Engineer: The target is a matrixin family metalloprotease from Bacteroidota, possibly a single domain of it: MPPEYLTFLQQSVHRFYGYPCVVKPAVPLTPNLLAASQTRYEASKILLKYNSPQNLLLITTQDIAHRKSAAVPEYGIFGLGYRPGTTCVVSTFRLQRHVSRAKMLERLEKVALHEIGHNLGLPHCTHDKHCMMQAAQGTIKQVDLEKVWFCEGCRAKLE

The starting nanobody, numbered sequentially like the target, is: QVQLVESGGGSVQAGGSLRLSCAASGYRLPIIAMGWFRQAPGKEREGVAALRRYDGSTYYADSVKGRFTVSLDNAKNTVYLQMNSLKPEDTALYYCAALSAGYDDISDEGGYRYWGQGTQVTVSA

Predicted complex (target, then binder):
């Protein structure tokens, strides 16, 4: 994990949420965390293994997936977080394709702040397409449409 | 819930100084910025000064630059406004306000969700 990604997120979370952040040593992604395809990691397994009573944002460059249902047992995602909870995970793997470092970091910030929003109890936004709490449904186009911002309705729920 | 309590207002002659303070309590998420706004009789409320906790960055209205200084005591979660070289046109009701998570522009009045009751500052010629 490039150190500048960690520093960037540390600053983003502090600026946006007011939380000072400490970077912790890396933790392993072991084979038992792989999704059924064995080609990418199951995000829910990562959360279960590393769930923390302290607020924890996990960052990986490896691809991650989510089990949606028996009919959709594995699909790629940008991040996942407990709602409510203290732990979330985000991946740069699907954010970095064919874009500048600056654009990838912009996407990473939005996805991370979104998952922390879930940890704080926020559901997906249904009112403003530019709100970071919109459901991306695995689409980068929605992430790129968003601003680093919560709409008034979502901000009110953080009280 | 969130309470902002201003103090330090009063009457002073032109050229004098006052120091306003505002203590915040009752918040669940960190306060990310605090600011001072003022309203003179017959005028709209305007931003005076603000300070962001993260990096200490500040905003000042042009009319107060060089005369007013905003500062923050992190341990007491208290913002101060040091007002020097006061002029009669500084006479106003001064409000403390707090910016919470989800909004970034510390100069934008619209982002401030919590407001104090105001403290009167009167500057006589």
């Amino acid at each position: 994990m490039p150190p500048e990604y960690l520093t960037f997120l540390q600053q983003s979370v502090h600026r946006f949420y007011g939380y000072p952040c400490v970077v912790k040593p890396a933790v392993p992604l072991t084979p038992n965390l792989l999704a059924a395809s064995q080609t990418r990691y199951e995000a829910s397994k990562i959360l279960l293994k590393y769930n923390s009573p302290q607020n924890l944002l996990l960052i990986t460059t490896q691809d991650i997936a989510h089990r949606k249902s028996a009919a959709v047992p594995e699909y790629g995602i940008f991040g996942l977080g407990y709602r409510p909870g203290t732990t979330c995970v985000v991946s740069t793997f699907r954010l970095q394709r064919h874009v500048s470092r600056a654009k990838m970091l912009e996407r990473l910030e939005k996805v991370a702040l979104h998952e922390i929003g879930h940890n704080l109890g926020l559901p997906h936004c249904t009112h403003d397409k530019h709100c970071m709490m919109q459901a991306a449904q695995g689409t980068i186009k929605q992430v790129d449409l968003e601003k680093v911002w919560f709409c008034e309705g979502c901000r009110a729920k953080l009280e | 819930q969130v309470q902002l309590v201003e103090s330090g207002g009063g009457s002073v002659q032109a050229g004098g100084s006052l120091r306003l303070s505002c203590a915040a309590s009752g918040y669940r998420l960190p306060i990310i910025a605090m600011g001072w706004f003022r309203q003179a009789p017959g005028k709209e409320r305007e931003g005076v000064a603000a300070l962001r906790r993260y990096d200490g960055s500040t905003y000042y209205a042009d009319s107060v630059k060089g005369r007013f200084t905003v500062s923050l005591d992190n341990a007491k979660n208290t913002v101060y406004l040091q007002m020097n070289s006061l002029k009669p046109e500084d006479t106003a009701l001064y409000y403390c306000a707090a910016l919470s998570a989800g909004y970034d522009d510390i100069s934008d009045e619209g982002g401030y969700r919590y407001w104090g009751q105001g403290t009167q500052v009167t500057v006589s010629a």

All structures and binding effects discussed here are computed, not measured.

What does L99M+G110K, in CDR3, do?

Analyst: It gives a predicted gain and becomes the parent. Neither Leu99 nor Met99 holds a steady target contact, and Lys110 only grazes target Glu152 and Arg155, where glycine had no lasting contact. Elsewhere, binder Asp104 gains a salt bridge to target Arg15, although binder Arg52 also nears that like charge. The benefit may be indirect.

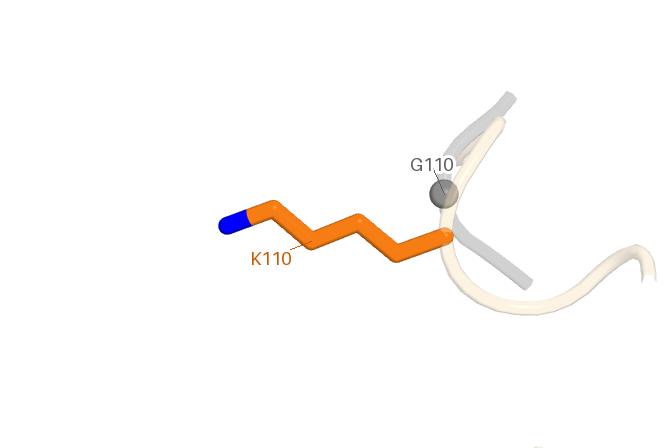
G110K, with no target residue near enough to draw; close-ups show old side chains in gray, new ones in orange and target residues in blue. Here and below, any dashes link polar atoms that lie close in one sampled model; the text counts only contacts that most of the models share.

Engineer: What about R28Y in CDR1 with A101Q in CDR3?

Analyst: That is a large predicted loss, so the parent stays. Binder Arg28 has no steady contact, while Ala101 rests against target Tyr17. Glutamine may be too long for that spot, but the variant has no reliable pose in which to check.

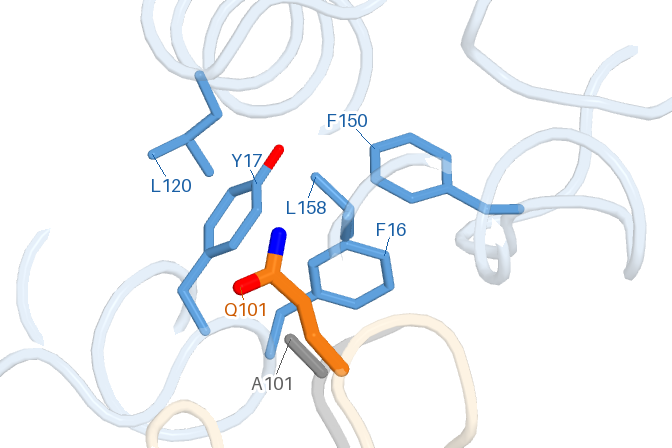
A101Q laid onto the parent's pose, with target Phe16, Tyr17, Leu120, Phe150 and Leu158.

Engineer: And I32F+R52Y, in CDR1 and CDR2?

Analyst: The calculation strongly disfavors it. In the parent, Ile32 brushes target residues Arg15 to Gly18, and Arg52 lies against target Arg15. Removing a like charge sounds helpful, but two aromatic rings may crowd this stretch. The variant's placement is too uncertain to tell.

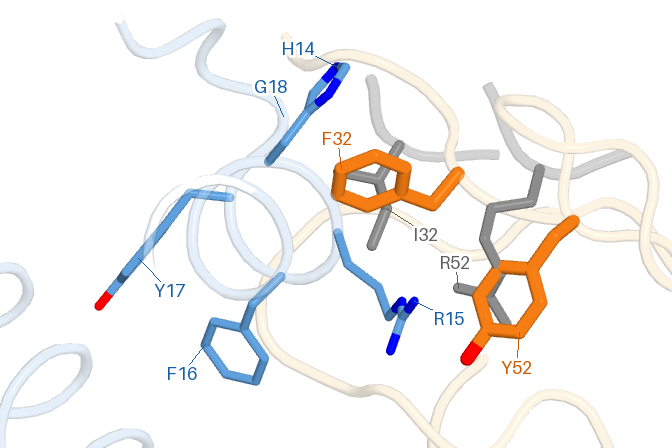
I32F+R52Y beside target His14, Arg15, Phe16, Tyr17 and Gly18.

Engineer: How does R28Y fare with Y54P in CDR2?

Analyst: It is predicted to bind far worse, with no dependable pose. Binder Tyr54 lies along target Gln11, His14 and Arg15, a helical surface that proline could hardly cover as well. R28Y has now appeared in two losses, though never alone.

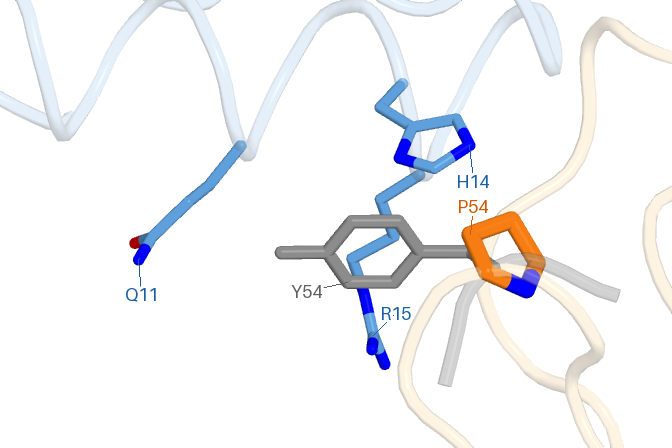
Y54P with target Gln11, His14 and Arg15.

Engineer: What happens with P30I in CDR1 plus D104S in CDR3?

Analyst: The modelled interface deteriorates sharply. Binder Pro30 sits against target Gly18 and Tyr19, whereas isoleucine keeps only Gly18. Ser104 trades the Arg15 salt bridge for a hydrogen bond to the backbone of target Val148. Binder Leu29 also loses target Leu158, suggesting that proline's rigid ring helps hold CDR1 in place.

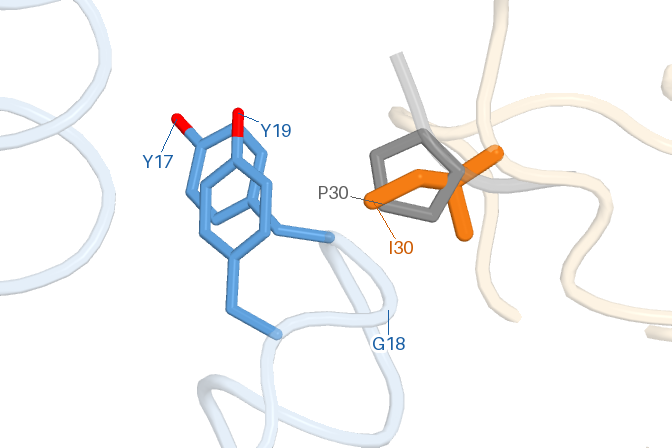
P30I near target Tyr17, Gly18 and Tyr19.

Engineer: And Y54F in CDR2 with G102T in CDR3?

Analyst: A large predicted loss results, and no credible pose emerges. Phenylalanine keeps the ring that faces target Gln11, His14 and Arg15, dropping only the hydroxyl. Binder Gly102 hydrogen-bonds, backbone to backbone, with target Phe16 and Phe150. A branched threonine could disturb that close approach, though the two effects cannot be separated.

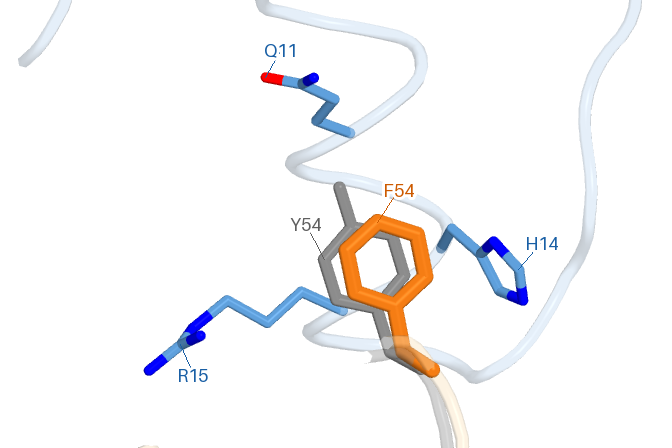
Y54F alongside target Gln11, His14 and Arg15.

Engineer: What comes of I31L in CDR1 and D104I in CDR3?

Analyst: The pair is favored by the calculation and replaces the step 1 parent. Binder position 31 has no steady contact either way. Ile104 gives up aspartate's salt bridge and nestles against target Arg15, Phe16 and Val148, while binder Arg52 is no longer close to Arg15's charge. Covering this largely nonpolar patch plausibly outweighs the ion pair.

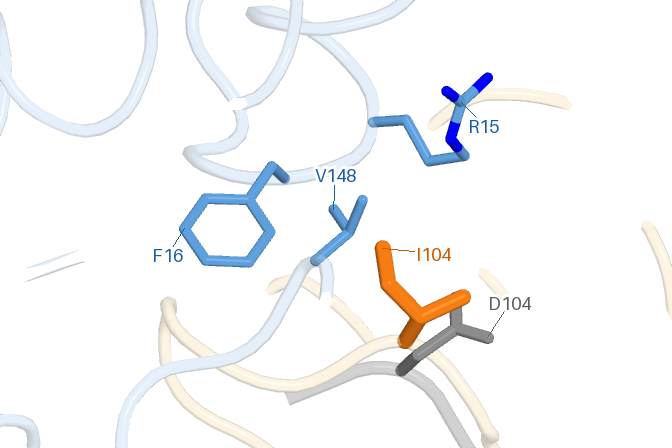
D104I with target Arg15, Phe16 and Val148.

Engineer: How about P30L in CDR1 with G111L in CDR3?

Analyst: The modelled interface deteriorates badly, leaving no trustworthy pose. In the parent, Pro30 meets target Gly18 and Tyr19, and the Gly111 backbone hydrogen-bonds to target Arg155. Proline and glycine both permit distinctive loop shapes that leucine may not reproduce.

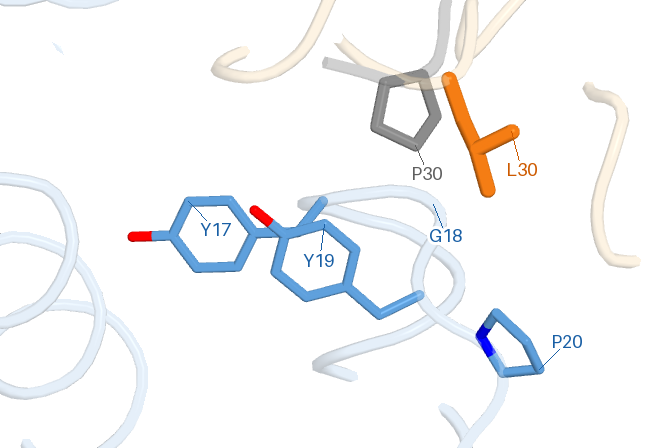
P30L beside target Tyr17, Gly18, Tyr19 and Pro20.

Engineer: And Y54K+A101H, in CDR2 and CDR3?

Analyst: It is heavily disfavored by the calculation and cannot be placed with confidence. Lysine would bring positive charge toward target Arg15, where tyrosine lay. Binder Ala101 touches target Tyr17 and bonds through its backbone to target Arg155, an arrangement that may leave little room for histidine.

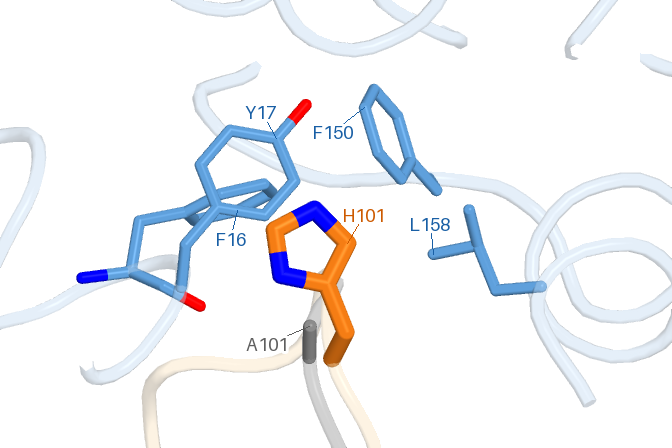
A101H laid onto the parent's pose, with target Phe16, Tyr17, Phe150 and Leu158.

Engineer: What does Y103V+I104W do within CDR3?

Analyst: It is predicted to bind worse. Binder Tyr103 leans on target Trp149 and Arg155, while valine meets Phe16 instead. Trp104 leaves isoleucine's patch for Arg155. Binder Gly102 switches its backbone partner from Phe150 to Phe16, Ile32 loses Tyr17, and Tyr114 loses its hydrogen bond to Glu159. The loop seems to reseat, and new CDR1 contacts with target Leu120 do not compensate.

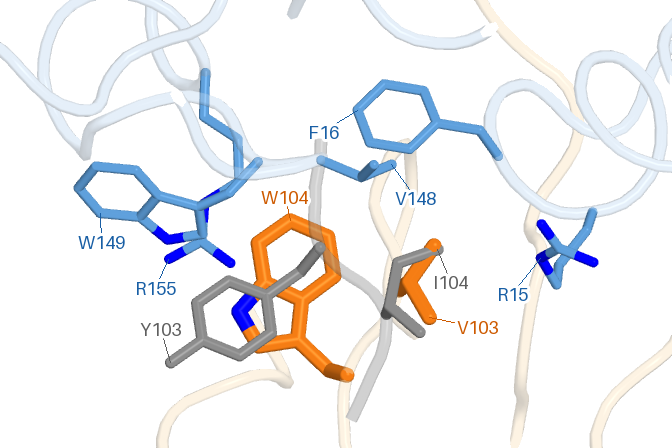
Y103V+I104W with target Arg15, Phe16, Val148, Trp149 and Arg155.

Engineer: What about I32L in CDR1 with Y54R in CDR2?

Analyst: The predicted loss is large. Binder Ile32 now sits against target Tyr17, but leucine only skims that stretch. Arg54 retains target His14 and Arg15 but misses Gln11. Although CDR1 gains target Leu120, binder Gly102 loses Phe150, Tyr103 loses Trp149 and Ile104 loses Phe16, so the disturbance appears to spread into CDR3.

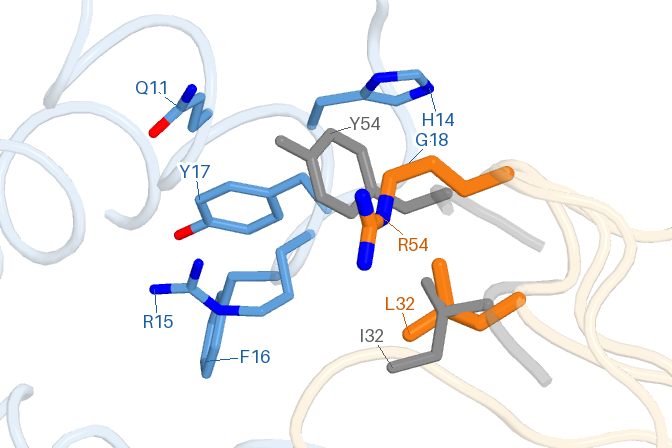
I32L+Y54R with target Gln11, His14, Arg15, Phe16, Tyr17 and Gly18.

Engineer: And I32Y+A101V, in CDR1 and CDR3?

Analyst: This variant is predicted to bind much worse, and its pose is unresolved. Binder Ile32 and Ala101 both touch target Tyr17, so enlarging them together may overfill a shared space. The step 7 parent remains.

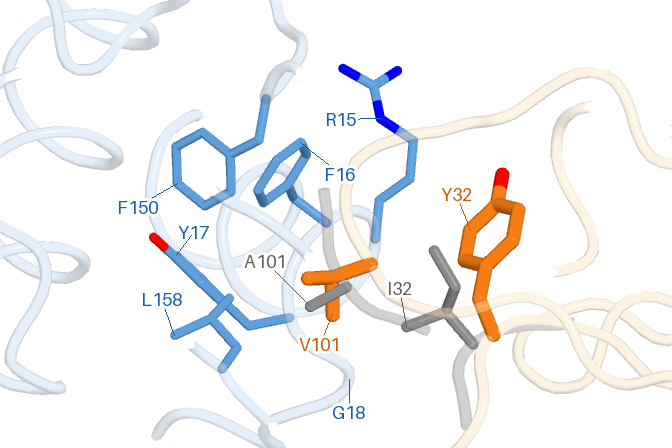
I32Y+A101V with target Arg15, Phe16, Tyr17, Gly18, Phe150 and Leu158.

Engineer: How does I104L+R113N, in CDR3, turn out?

Analyst: The modelled interface improves, making this the parent. Leu104 covers target Arg15, Phe16 and Val148, as isoleucine did. Binder Arg113 formed salt bridges with target Glu152 and Glu159 and lay against Arg155 and Ala156, whereas asparagine just hydrogen-bonds to Glu159. Binder Leu29 gains target Leu120. Removing a positive charge beside Arg155 may help, but the contacts do not clearly explain the gain.

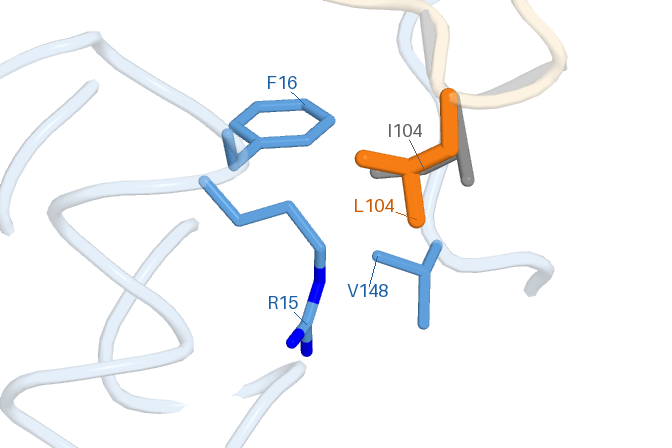
I104L against target Arg15, Phe16 and Val148.

Engineer: What follows from L29Y in CDR1 and R53Y in CDR2?

Analyst: The calculation disfavors them. Binder Leu29 touches target Leu120 and Leu158, but tyrosine keeps only Leu158, and binder Arg28 loses its hydrogen bond to that residue's backbone. Position 53 has no steady contact either way, so a poorer fit at 29 is the likelier cause.

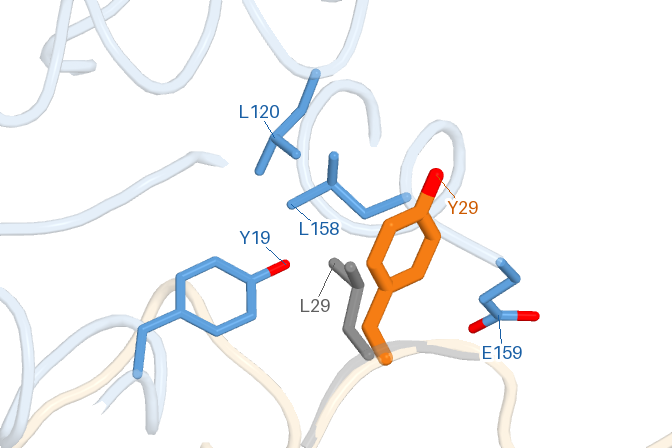
L29Y near target Tyr19, Leu120, Leu158 and Glu159.

Engineer: And A101M+N113F in CDR3?

Analyst: That brings a large predicted loss. Met101 reaches beyond target Tyr17 to Tyr19, Leu120 and Leu158, but lacks alanine's backbone bond to Arg155. Phe113 lies against target Arg155 and Glu159 without asparagine's hydrogen bond. Binder Ser100 trades Arg155 for Glu159, and Gly102 gains a backbone bond to Phe16, while Leu29 loses Leu120 and Ile32 loses Tyr17. Methionine may displace its CDR1 neighbors.

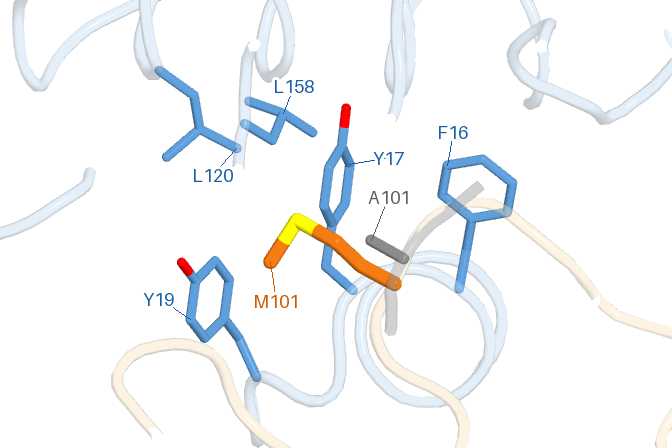
A101M among target Phe16, Tyr17, Tyr19, Leu120 and Leu158.

Engineer: Which design is best overall?

Analyst: The step 13 parent, carrying I31L+L99M+D104L+G110K+R113N, has a confident modelled interface and is predicted to bind far better than the start: QVQLVESGGGSVQAGGSLRLSCAASGYRLPLIAMGWFRQAPGKEREGVAALRRYDGSTYYADSVKGRFTVSLDNAKNTVYLQMNSLKPEDTALYYCAAMSAGYLDISDEKGYNYWGQGTQVTVSA

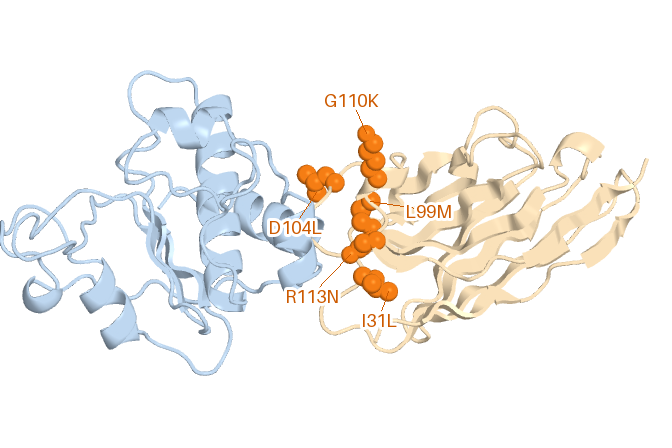
The final complex, with the target pale blue, the binder pale orange and side chains differing from the start as orange spheres.

Engineer: What does this target want from a binder?

Analyst: The predictions favor a close-fitting CDR3, with small Ala101 against target Tyr17, Gly102 bonded to the Phe150 backbone, and aromatic Tyr103 against Trp149. Binder position 104 appears best with a branched aliphatic side chain, leucine or isoleucine, covering target Arg15, Phe16 and Val148. The backbones of binder Ser100, Ala101 and Gly111 engage target Arg155, while polar Asn113 and Tyr114 meet Glu159.

In CDR1, the predictions favor keeping Arg28 bonded to the target Leu158 backbone, Leu29 against Leu120 and Leu158, Pro30 against Gly18 and Tyr19, and Ile32 against Tyr17. In CDR2, they favor Tyr54 along the target helix.

They argue against extra bulk at binder positions 29, 32 and 101, tryptophan at 104, and replacing Pro30, Tyr54, Gly102 or Gly111. Because the substitutions come in pairs, each single-position preference remains an inference.